# Side-chain variants of a minibinder against a NusG-like domain protein

The starting design is a helical minibinder of 94 residues that rests its second and third helices against the target, a NusG-like N-terminal domain-containing protein. All structures and outcomes described here are predicted by a model, and none comes from an experiment.

Target sequence: MEWMVIEGYSGSERRLLSYDVRGVARPVASRVCHIVFGRVRRGENGDAAERIERGFIHRPGVVWIGQSVLVLPPRDADELTGRLRSMGVRVVHEPVGISALSLRSFLRLR

Starting design: SAVRALKRSARQTAKKLRAVVDDEENFDANAKVNAFGLIKVAIVRYEEVAPLDPEVKRQLKKLLKLLRRTQKVFGKDDKGFKKLVRQIAEILEQ

A model of the two together, with the target as the first chain:
């Protein structure tokens, strides 16, 4: 049975990605948070309800494992790595074989 | 029920959030980003349940406002950051 987040990515290839924001300037760490997890903005008319700008965790097949580790599709891993490294953030990623069942346990959707 | 499952996961998230902000020795930039990750995952779950339950919808609105305020103080005011995260944990525990 396919998971909703994982279901949006039909490929089998995945990358395990880890980033480290220790030692970077404060604005960089904040920007990393927005890129990965998104951000909450005011509504368009100032008094409108808060809205969510999407980050990588909202993309199909992207799973935040915890702390600074993600499992995600190869193209998303390459894009995230490029953006983070361009800001001086240490990033490593490697191909990983991980079952959809194992990946589901990290989503904590139950 | 969906609401009961949400509340169970929310209480677990609140416990983790409190652990992150109470660990003075390890409270660094990675810890702050981790706190955002925990909150954002919880918000995704609240968004899934909110159409089914008016109280969850009301709690989601409060969570989003507190998260936006937390974003504003990130890296500028560690005491304010911790206070806001504890307020978020209180809502998750309800």
């Amino acid at each position: 049975m396919e998971w909703m987040v994982i279901e949006g990515y039909s490929g089998s290839e995945r990358r395990l990605l880890s980033y480290d924001v220790r030692g970077v300037a404060r604005p960089v760490a904040s920007r990393v948070c927005h890129i990965v997890f998104g951000r909450v903005r005011r509504g368009e008319n100032g008094d409108a309800a808060e809205r969510i700008e999407r980050g990588f965790i909202h993309r199909p097949g992207v799973v935040w494992i915890g702390q600074s580790v993600l499992v995600l599709p190869p193209r998303d891993a390459d894009e995230l790595t490029g953006r983070l490294r361009s800001m001086g953030v240490r990033v490593v990623h490697e191909p990983v074989g991980i079952s959809a069942l194992s990946l589901r346990s990290f989503l904590r959707l139950r | 029920s969906a609401v009961r499952a949400l509340k169970r996961s929310a209480r677990q998230t609140a416990k983790k959030l409190r652990a992150v902000v109470d660990d003075e020795e390890n409270f660094d930039a990675n810890a702050k980003v981790n706190a955002f990750g925990l909150i954002k995952v919880a918000i995704v779950r609240y968004e899934e349940v909110a159409p089914l339950d008016p109280e969850v919808k009301r709690q989601l609105k409060k969570l989003l406002k507190l998260l936006r305020r937390t974003q504003k103080v990130f890296g500028k005011d560690d005491k304010g950051f911790k206070k806001l995260v504890r307020q978020i944990a209180e809502i998750l525990e309800q």

The binder's second helix runs from target Asp20, Val21 and Arg22 across a hydrophobic surface formed by Tyr19, Cys33, Phe37 and Trp64. The third helix lies along target residues Arg39 to Arg42, Glu50 and Ile52, and the loop after it reaches target Arg26, Ala29 and Ser30. Each step mutates the baseline, meaning the best design so far, and is compared with it.

## Step 1: aspartate in place of Asn30

Binder Asn30, here changed to aspartate, hydrogen-bonds to target Asp20 and the Val21 backbone and rests against Arg22. The result is a large predicted loss, and the model cannot place the variant reliably. Aspartate lacks the amide's hydrogen-bond donor and would bring a negative charge beside Asp20, either of which could be the cause.

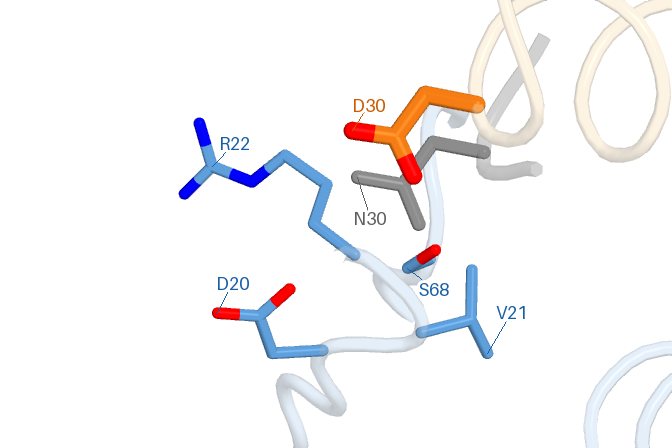
Aspartate (orange) in place of binder Asn30 (gray), with target Asp20, Val21, Arg22 and Ser68 (blue). The close-ups each come from a single predicted structure, whose polar contacts are dashed; the text follows the consensus of the predictions, so the two can differ.

## Step 2: phenylalanine in place of Asp28, tyrosine in place of Phe74

Two binder loop residues change: Asp28, which touches target Arg22, and Phe74, which lies on target Ala29 and Ser30. The calculation strongly disfavors the pair and yields no dependable binding arrangement. Losing an acid near Arg22 or crowding a hydroxyl against the target helix could each be responsible.

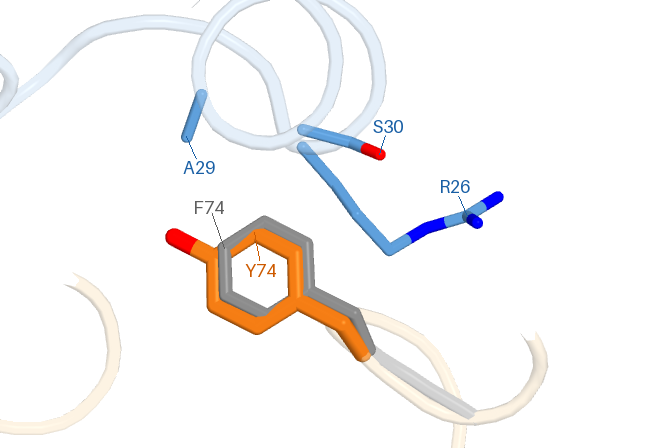
Tyrosine in place of Phe74, overlaid on the baseline pose, with target Arg26, Ala29 and Ser30.

## Step 3: isoleucine in place of Leu64, asparagine in place of Lys76

Binder Leu64 sits among target Val40, Glu50 and Ile52, while binder Lys76 touches target Arg26 despite their like charges. With both replaced, the design is far less likely to bind, by the model. Its placement is uncertain, and any relief of repulsion near Arg26 appears outweighed, perhaps by a poor fit of the β-branched isoleucine.

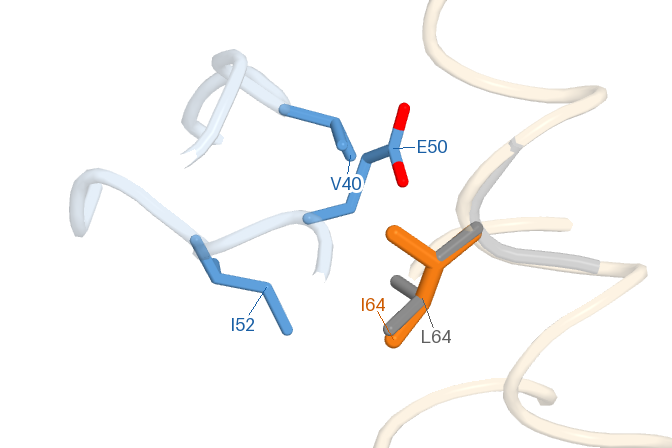
Isoleucine in place of Leu64, overlaid on the baseline pose, with target Val40, Glu50 and Ile52.

## Step 4: tryptophan in place of Gln71

Binder Gln71 lies against target Arg39 and Val40 and hydrogen-bonds to the Val40 backbone. Predicted binding is much weaker with tryptophan, and no well-defined complex emerges. The rigid indole is probably too large to approach the target strand as the slender amide does.

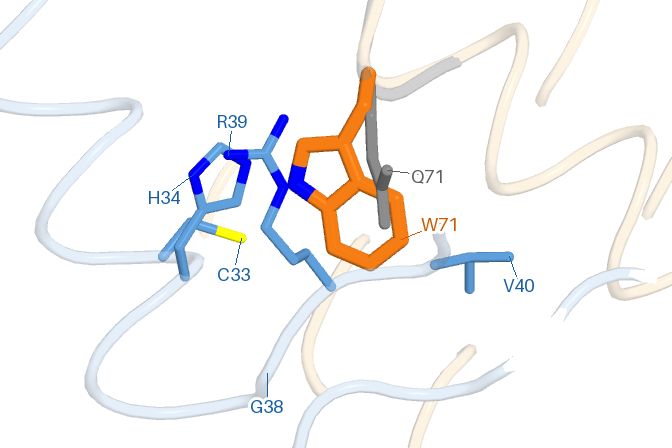
Tryptophan in place of Gln71, overlaid on the baseline pose, with target His34, Arg39 and Val40.

## Step 5: asparagine in place of Val41

Binder Val41 rests on target Trp64. Asparagine here is predicted to destabilize the complex severely, leaving the binder without a settled position. A polar amide is likely a poor substitute for hydrocarbon against this ring, and it also favors helices less.

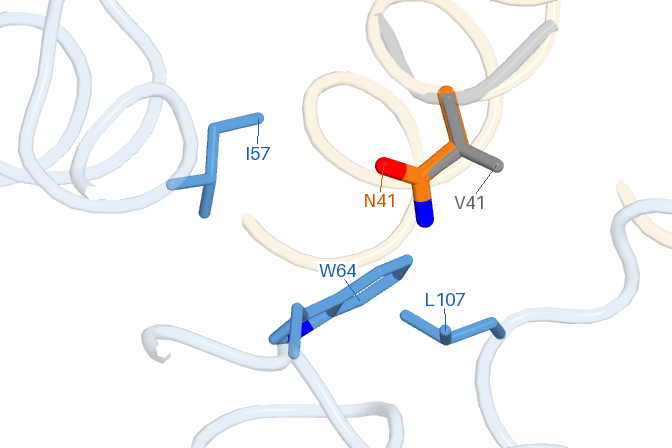
Asparagine in place of Val41, overlaid on the baseline pose, with target Ile57, Trp64 and Leu107.

## Step 6: glutamate in place of Lys16

Lys16, in the binder's first helix, has no persistent contact with the target. Reversing its charge leaves predicted binding essentially unchanged, and the mutation is not kept. Glutamate finds no lasting partner either, which plausibly explains the indifference.

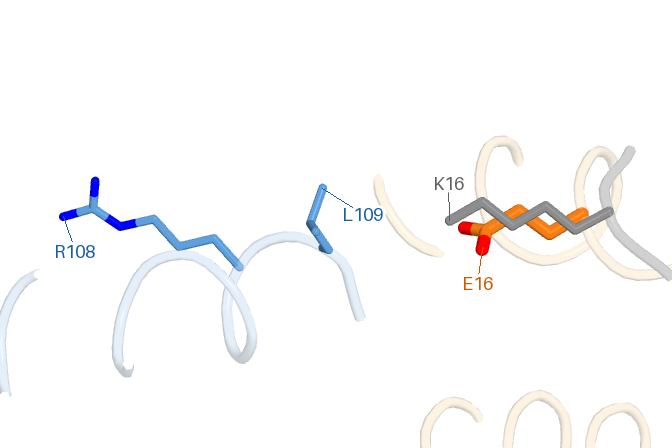
Glutamate in place of Lys16, with target Arg108 and Leu109.

## Step 7: lysine in place of both Arg45 and Arg68

Binder Arg45 hydrogen-bonds to the backbone of target Leu107. Binder Arg68 lies along target Val40, Arg41 and Arg42 and forms a salt bridge with Glu50. Although it preserves charge, the double mutation is heavily disfavored by the calculation. The new contacts cannot be read reliably, but arginine's reach or hydrogen bonding may matter at one or both sites.

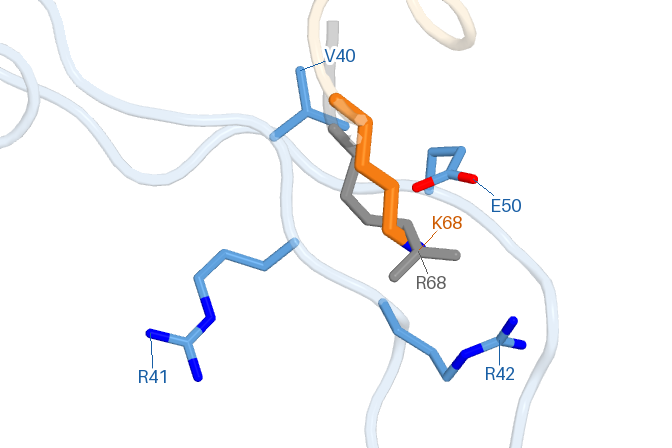
Lysine in place of Arg68, with target Val40, Arg41, Arg42 and Glu50.

## Step 8: glutamate in place of Asn34, alanine in place of Leu67

Binder Asn34 touches target Gln67 and hydrogen-bonds to its backbone, and binder Leu67 contacts target Val40. Replacing both brings a large predicted loss, with no trustworthy pose. Glutamate's side chain cannot donate a hydrogen bond and alanine offers less nonpolar surface, but this step cannot separate their effects.

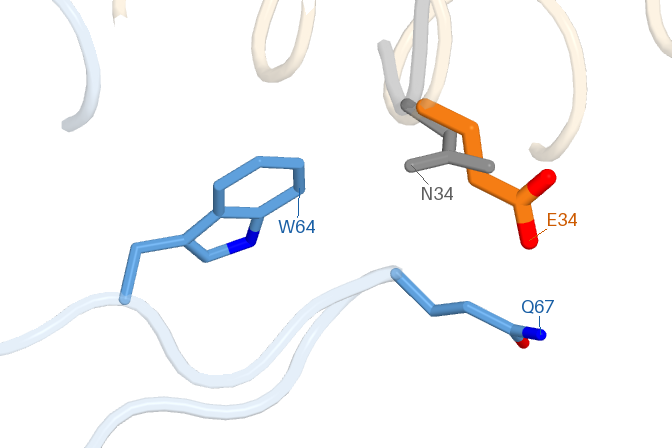
Glutamate in place of Asn34, overlaid on the baseline pose, with target Trp64 and Gln67.

## Step 9: histidine in place of Arg45

Binder Arg45, which bonds to the target Leu107 backbone, now changes alone. By the model, the histidine variant is much less likely to bind, and its orientation is unresolved. Shorter and mostly neutral, histidine probably cannot engage the target's C-terminal end in the same way.

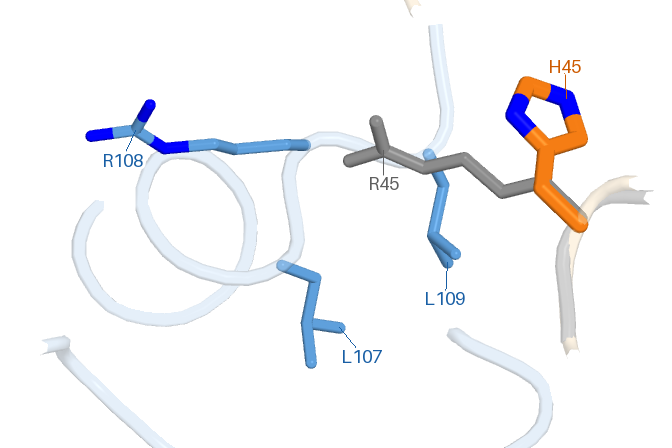
Histidine in place of Arg45, overlaid on the baseline pose, with target Leu107, Arg108 and Leu109.

## Step 10: methionine in place of Gly37

Binder Gly37 only grazes target Phe37 and Trp64. Methionine makes predicted binding far weaker, and the model settles on no arrangement. The helix seems to pass so close to these rings that a long side chain has no room, however hydrophobic it is.

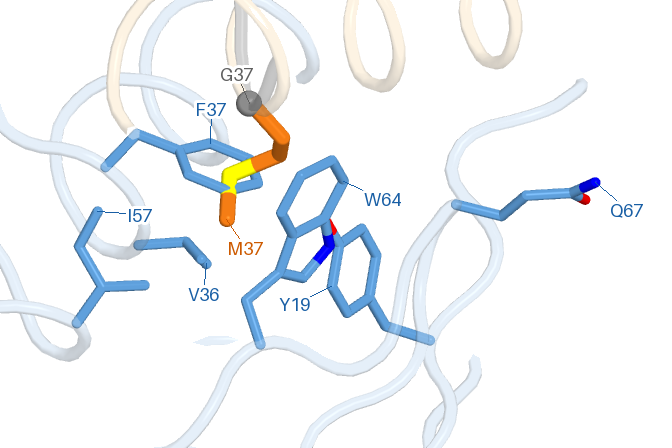
Methionine in place of Gly37, overlaid on the baseline pose, with target Tyr19, Phe37, Ile57 and Trp64.

## Step 11: isoleucine in place of Leu64, aspartate in place of Lys72

Binder Leu64 contacts target Val40, Glu50 and Ile52, whereas binder Lys72 has no regular partner on the target. The pair gives a plain predicted loss, milder than in step 3, and an uncertain pose. Isoleucine appears in both variants, which casts suspicion on it without isolating it.

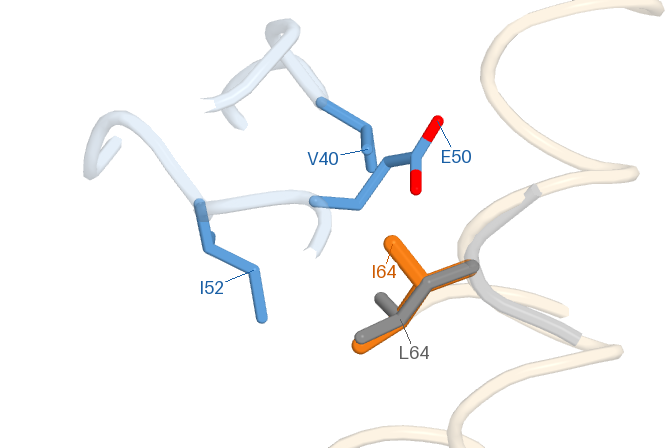
Isoleucine in place of Leu64, superposed on the baseline pose beside target Val40, Glu50 and Ile52.

## Step 12: leucine in place of Ile43, alanine in place of Leu67

Binder Ile43 scarcely reaches target Ile52, and binder Leu67 rests on target Val40. The calculation strongly favors this pair of mutations, and the variant becomes the baseline.

Leu43 now packs against Ile52, while Ala67 only brushes Val40. Binder Phe36 gains contact with target His34 and Phe37, and binder Lys40 with target Arg39. Some contacts lapse, including a hydrogen bond from the binder's Gly75 backbone to target Arg26. The helices may be seating differently, though neither mutation can take sole credit. Ala67 also featured in step 8, so either glutamate caused that loss or Leu43 compensates here.

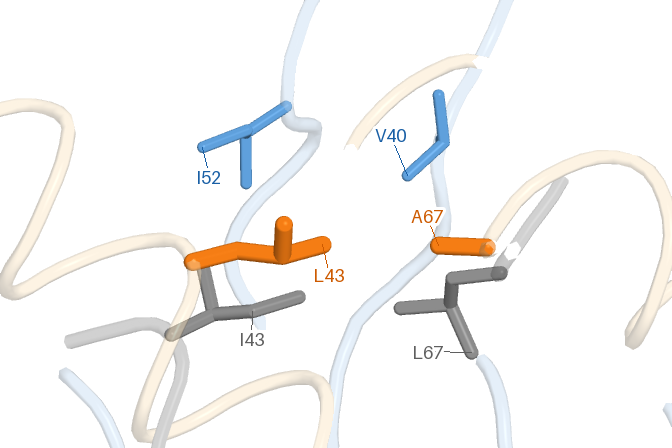
Leucine in place of Ile43 and alanine in place of Leu67, with target Val40 and Ile52.

## Step 13: isoleucine in place of Gly37, aspartate in place of Arg45

In this baseline, binder Gly37 skims target Phe37, Ile57 and Trp64, and binder Arg45 hydrogen-bonds to the backbone of target Arg110. Changing both is predicted to destabilize the complex greatly, and no reliable structure results. Steps 9 and 10 suggest that either the lost arginine or the added bulk could suffice.

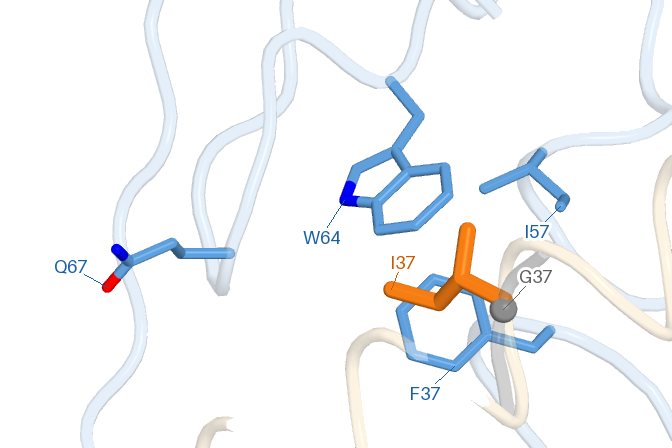
Isoleucine in place of Gly37, overlaid on the baseline pose, with target Phe37, Ile57, Trp64 and Gln67.

## Step 14: methionine in place of Lys40

Binder Lys40 lies across target Phe37, Gly38 and Arg39, and its backbone hydrogen-bonds to target His58. Methionine gives a clear predicted gain and is carried forward. It covers the same stretch, although the His58 bond is no longer seen. The likely advantage is similar packing without a positive charge, which is costly to bury and unwelcome near Arg39.

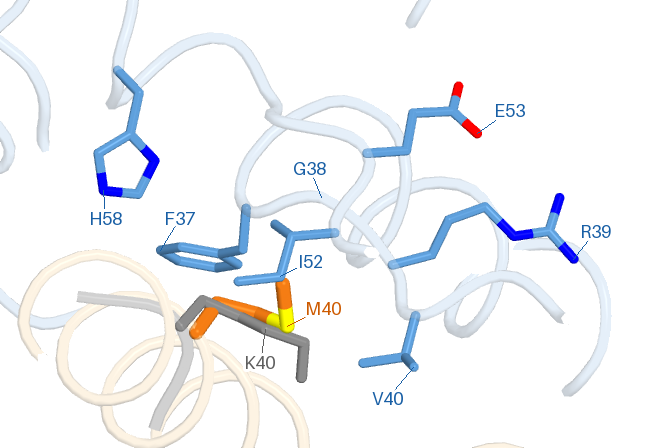
Methionine in place of Lys40, with target Phe37, Gly38, Arg39 and His58.

## Step 15: serine in place of Asn34, leucine in place of Met40

Binder Asn34 now makes only glancing contact with target Trp64 and Gln67, while binder Met40 covers target Phe37 to Arg39. The calculation is about indifferent to the two mutations, so the baseline stands. Ser34 touches Gln67 and hydrogen-bonds to its backbone, Leu40 keeps methionine's partners, and binder Val33 picks up target Tyr19. Both sites appear to accept chemically similar residues, unless opposing effects cancel.

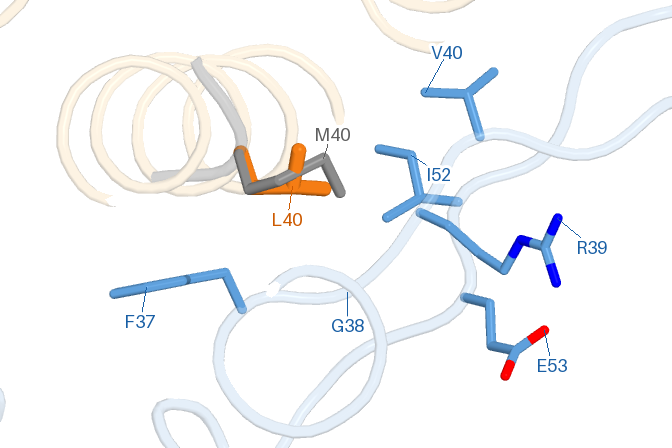
Leucine in place of Met40, with target Phe37, Gly38 and Arg39.

## Step 16: tyrosine in place of Arg45, lysine in place of Glu47

Binder Arg45 now lightly touches target Arg110. Binder Glu47 rests on target Ile52 and forms a salt bridge with Arg54. Predicted binding is much weaker after both change. Tyr45 meets target Met1, Lys47 hardly reaches target Glu50, and binder Asn30, Leu43 and Val44 lose their packing against target Arg22, Ile52 and Arg54, respectively. The broken salt bridge is a plausible cause, as is the loss of Arg45.

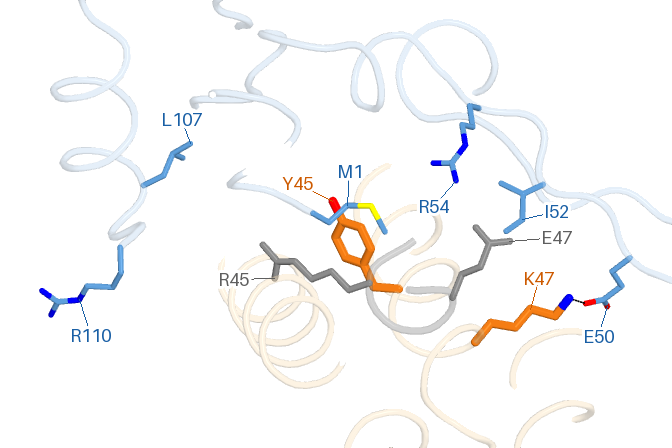
Tyrosine in place of Arg45 and lysine in place of Glu47, with target Met1, Glu50, Ile52, Arg54 and Arg110.

## Step 17: methionine in place of Gly37, aspartate in place of Lys76

Binder Gly37 sits just within reach of target Phe37 and Trp64, and binder Lys76 lies against target Arg26. The double mutant is far less likely to bind, by the model, and cannot be positioned with confidence. Aspartate might complement Arg26, but any benefit is probably masked by methionine, which was damaging alone in step 10.

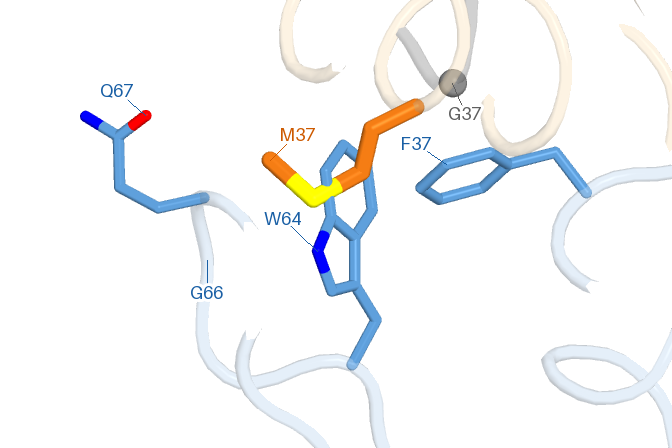
Methionine in place of Gly37, overlaid on the baseline pose, with target Phe37, Trp64, Gly66 and Gln67.

## Step 18: glutamate in place of Lys16, glycine in place of Phe36

Binder Lys16 now grazes target Leu109 and Arg110, and binder Phe36 contacts target Cys33 and Arg39. Together the mutations are predicted to stabilize the complex, and both enter the baseline.

Glu16 forms a salt bridge with Arg110. Gly36 retains only a faint contact with Cys33, and binder Phe74 loses its own contact with that cysteine. Glutamate had no partner in step 6 and may be useful now that Arg110 is within reach. Removing the phenyl ring may also ease crowding, and the two contributions are not separated on this baseline.

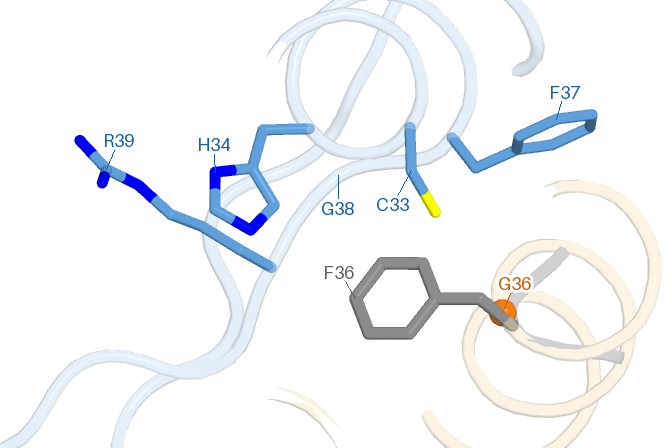
Glycine in place of Phe36, with target Cys33, His34, Phe37 and Arg39.

## Step 19: isoleucine in place of Arg68, serine in place of Phe74

Binder Arg68 lies against target Val40 and the like-charged Arg42, and binder Phe74 against target Ala29 and Ser30. Replacing them brings no appreciable predicted gain or loss, and neither mutation is kept. Ile68 contacts target Val40, Arg42 and Glu50, Ser74 just brushes Ser30, and binder Met40 gains contact with Val40. Reduced repulsion may offset the lost aromatic packing.

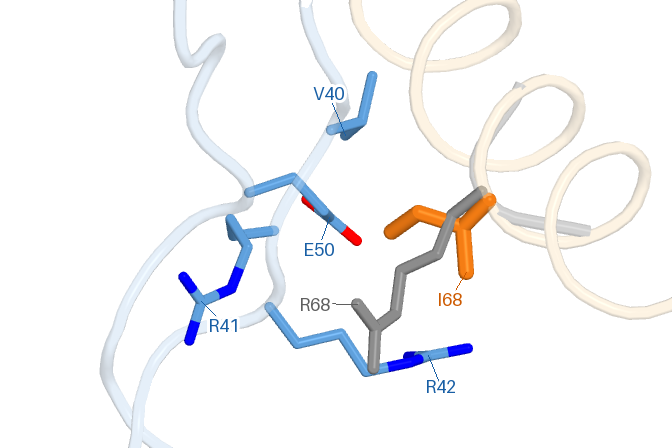
Isoleucine in place of Arg68, with target Val40, Arg41, Arg42 and Glu50.

## The final design

The best design overall is that of step 18, which differs from the start by Glu16, Gly36, Met40, Leu43 and Ala67. Its predicted binding is far stronger than that of the starting design, and its interface is modelled with confidence.

Final sequence: SAVRALKRSARQTAKELRAVVDDEENFDANAKVNAGGLIMVALVRYEEVAPLDPEVKRQLKKLLKLARRTQKVFGKDDKGFKKLVRQIAEILEQ

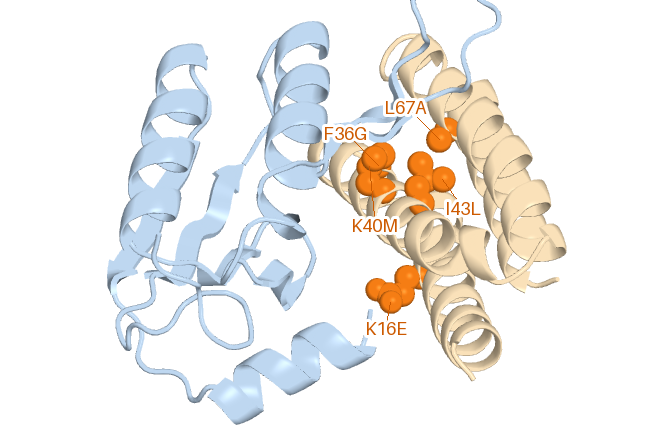
The final complex, with the target in pale blue, the binder in pale orange and the side chains that differ from the start as orange spheres.

## What the target wants from a binder

The predictions favor a closely fitting, largely nonpolar second helix. Binder Val33 covers target Tyr19, Cys33 and Phe37, binder Leu38 and Val41 meet target Trp64, and glycine at binder position 37 appears to permit the close approach. Binder position 40 suits an uncharged chain such as methionine or leucine. Leu43, against target Ile52, is favored together with a small Ala67.

Around this core, the model prefers specific polar partners: binder Asn30 for target Asp20 and the Val21 backbone, Gln71 for the target Val40 backbone, and Arg45 for the target's C-terminal end. Binder Glu47 and Glu16 pair with target Arg54 and Arg110, although support for them, as for binder Leu64 and Gly36, comes from double mutations. Binder positions 68 and 74 tolerate isoleucine and serine together.

The predictions argue against bulk at binder positions 37 and 71, an acid at 30, a polar amide at 41 and every tested replacement of Arg45. Less certainly, they disfavor isoleucine at 64, glutamate at 34 and lysine at 47.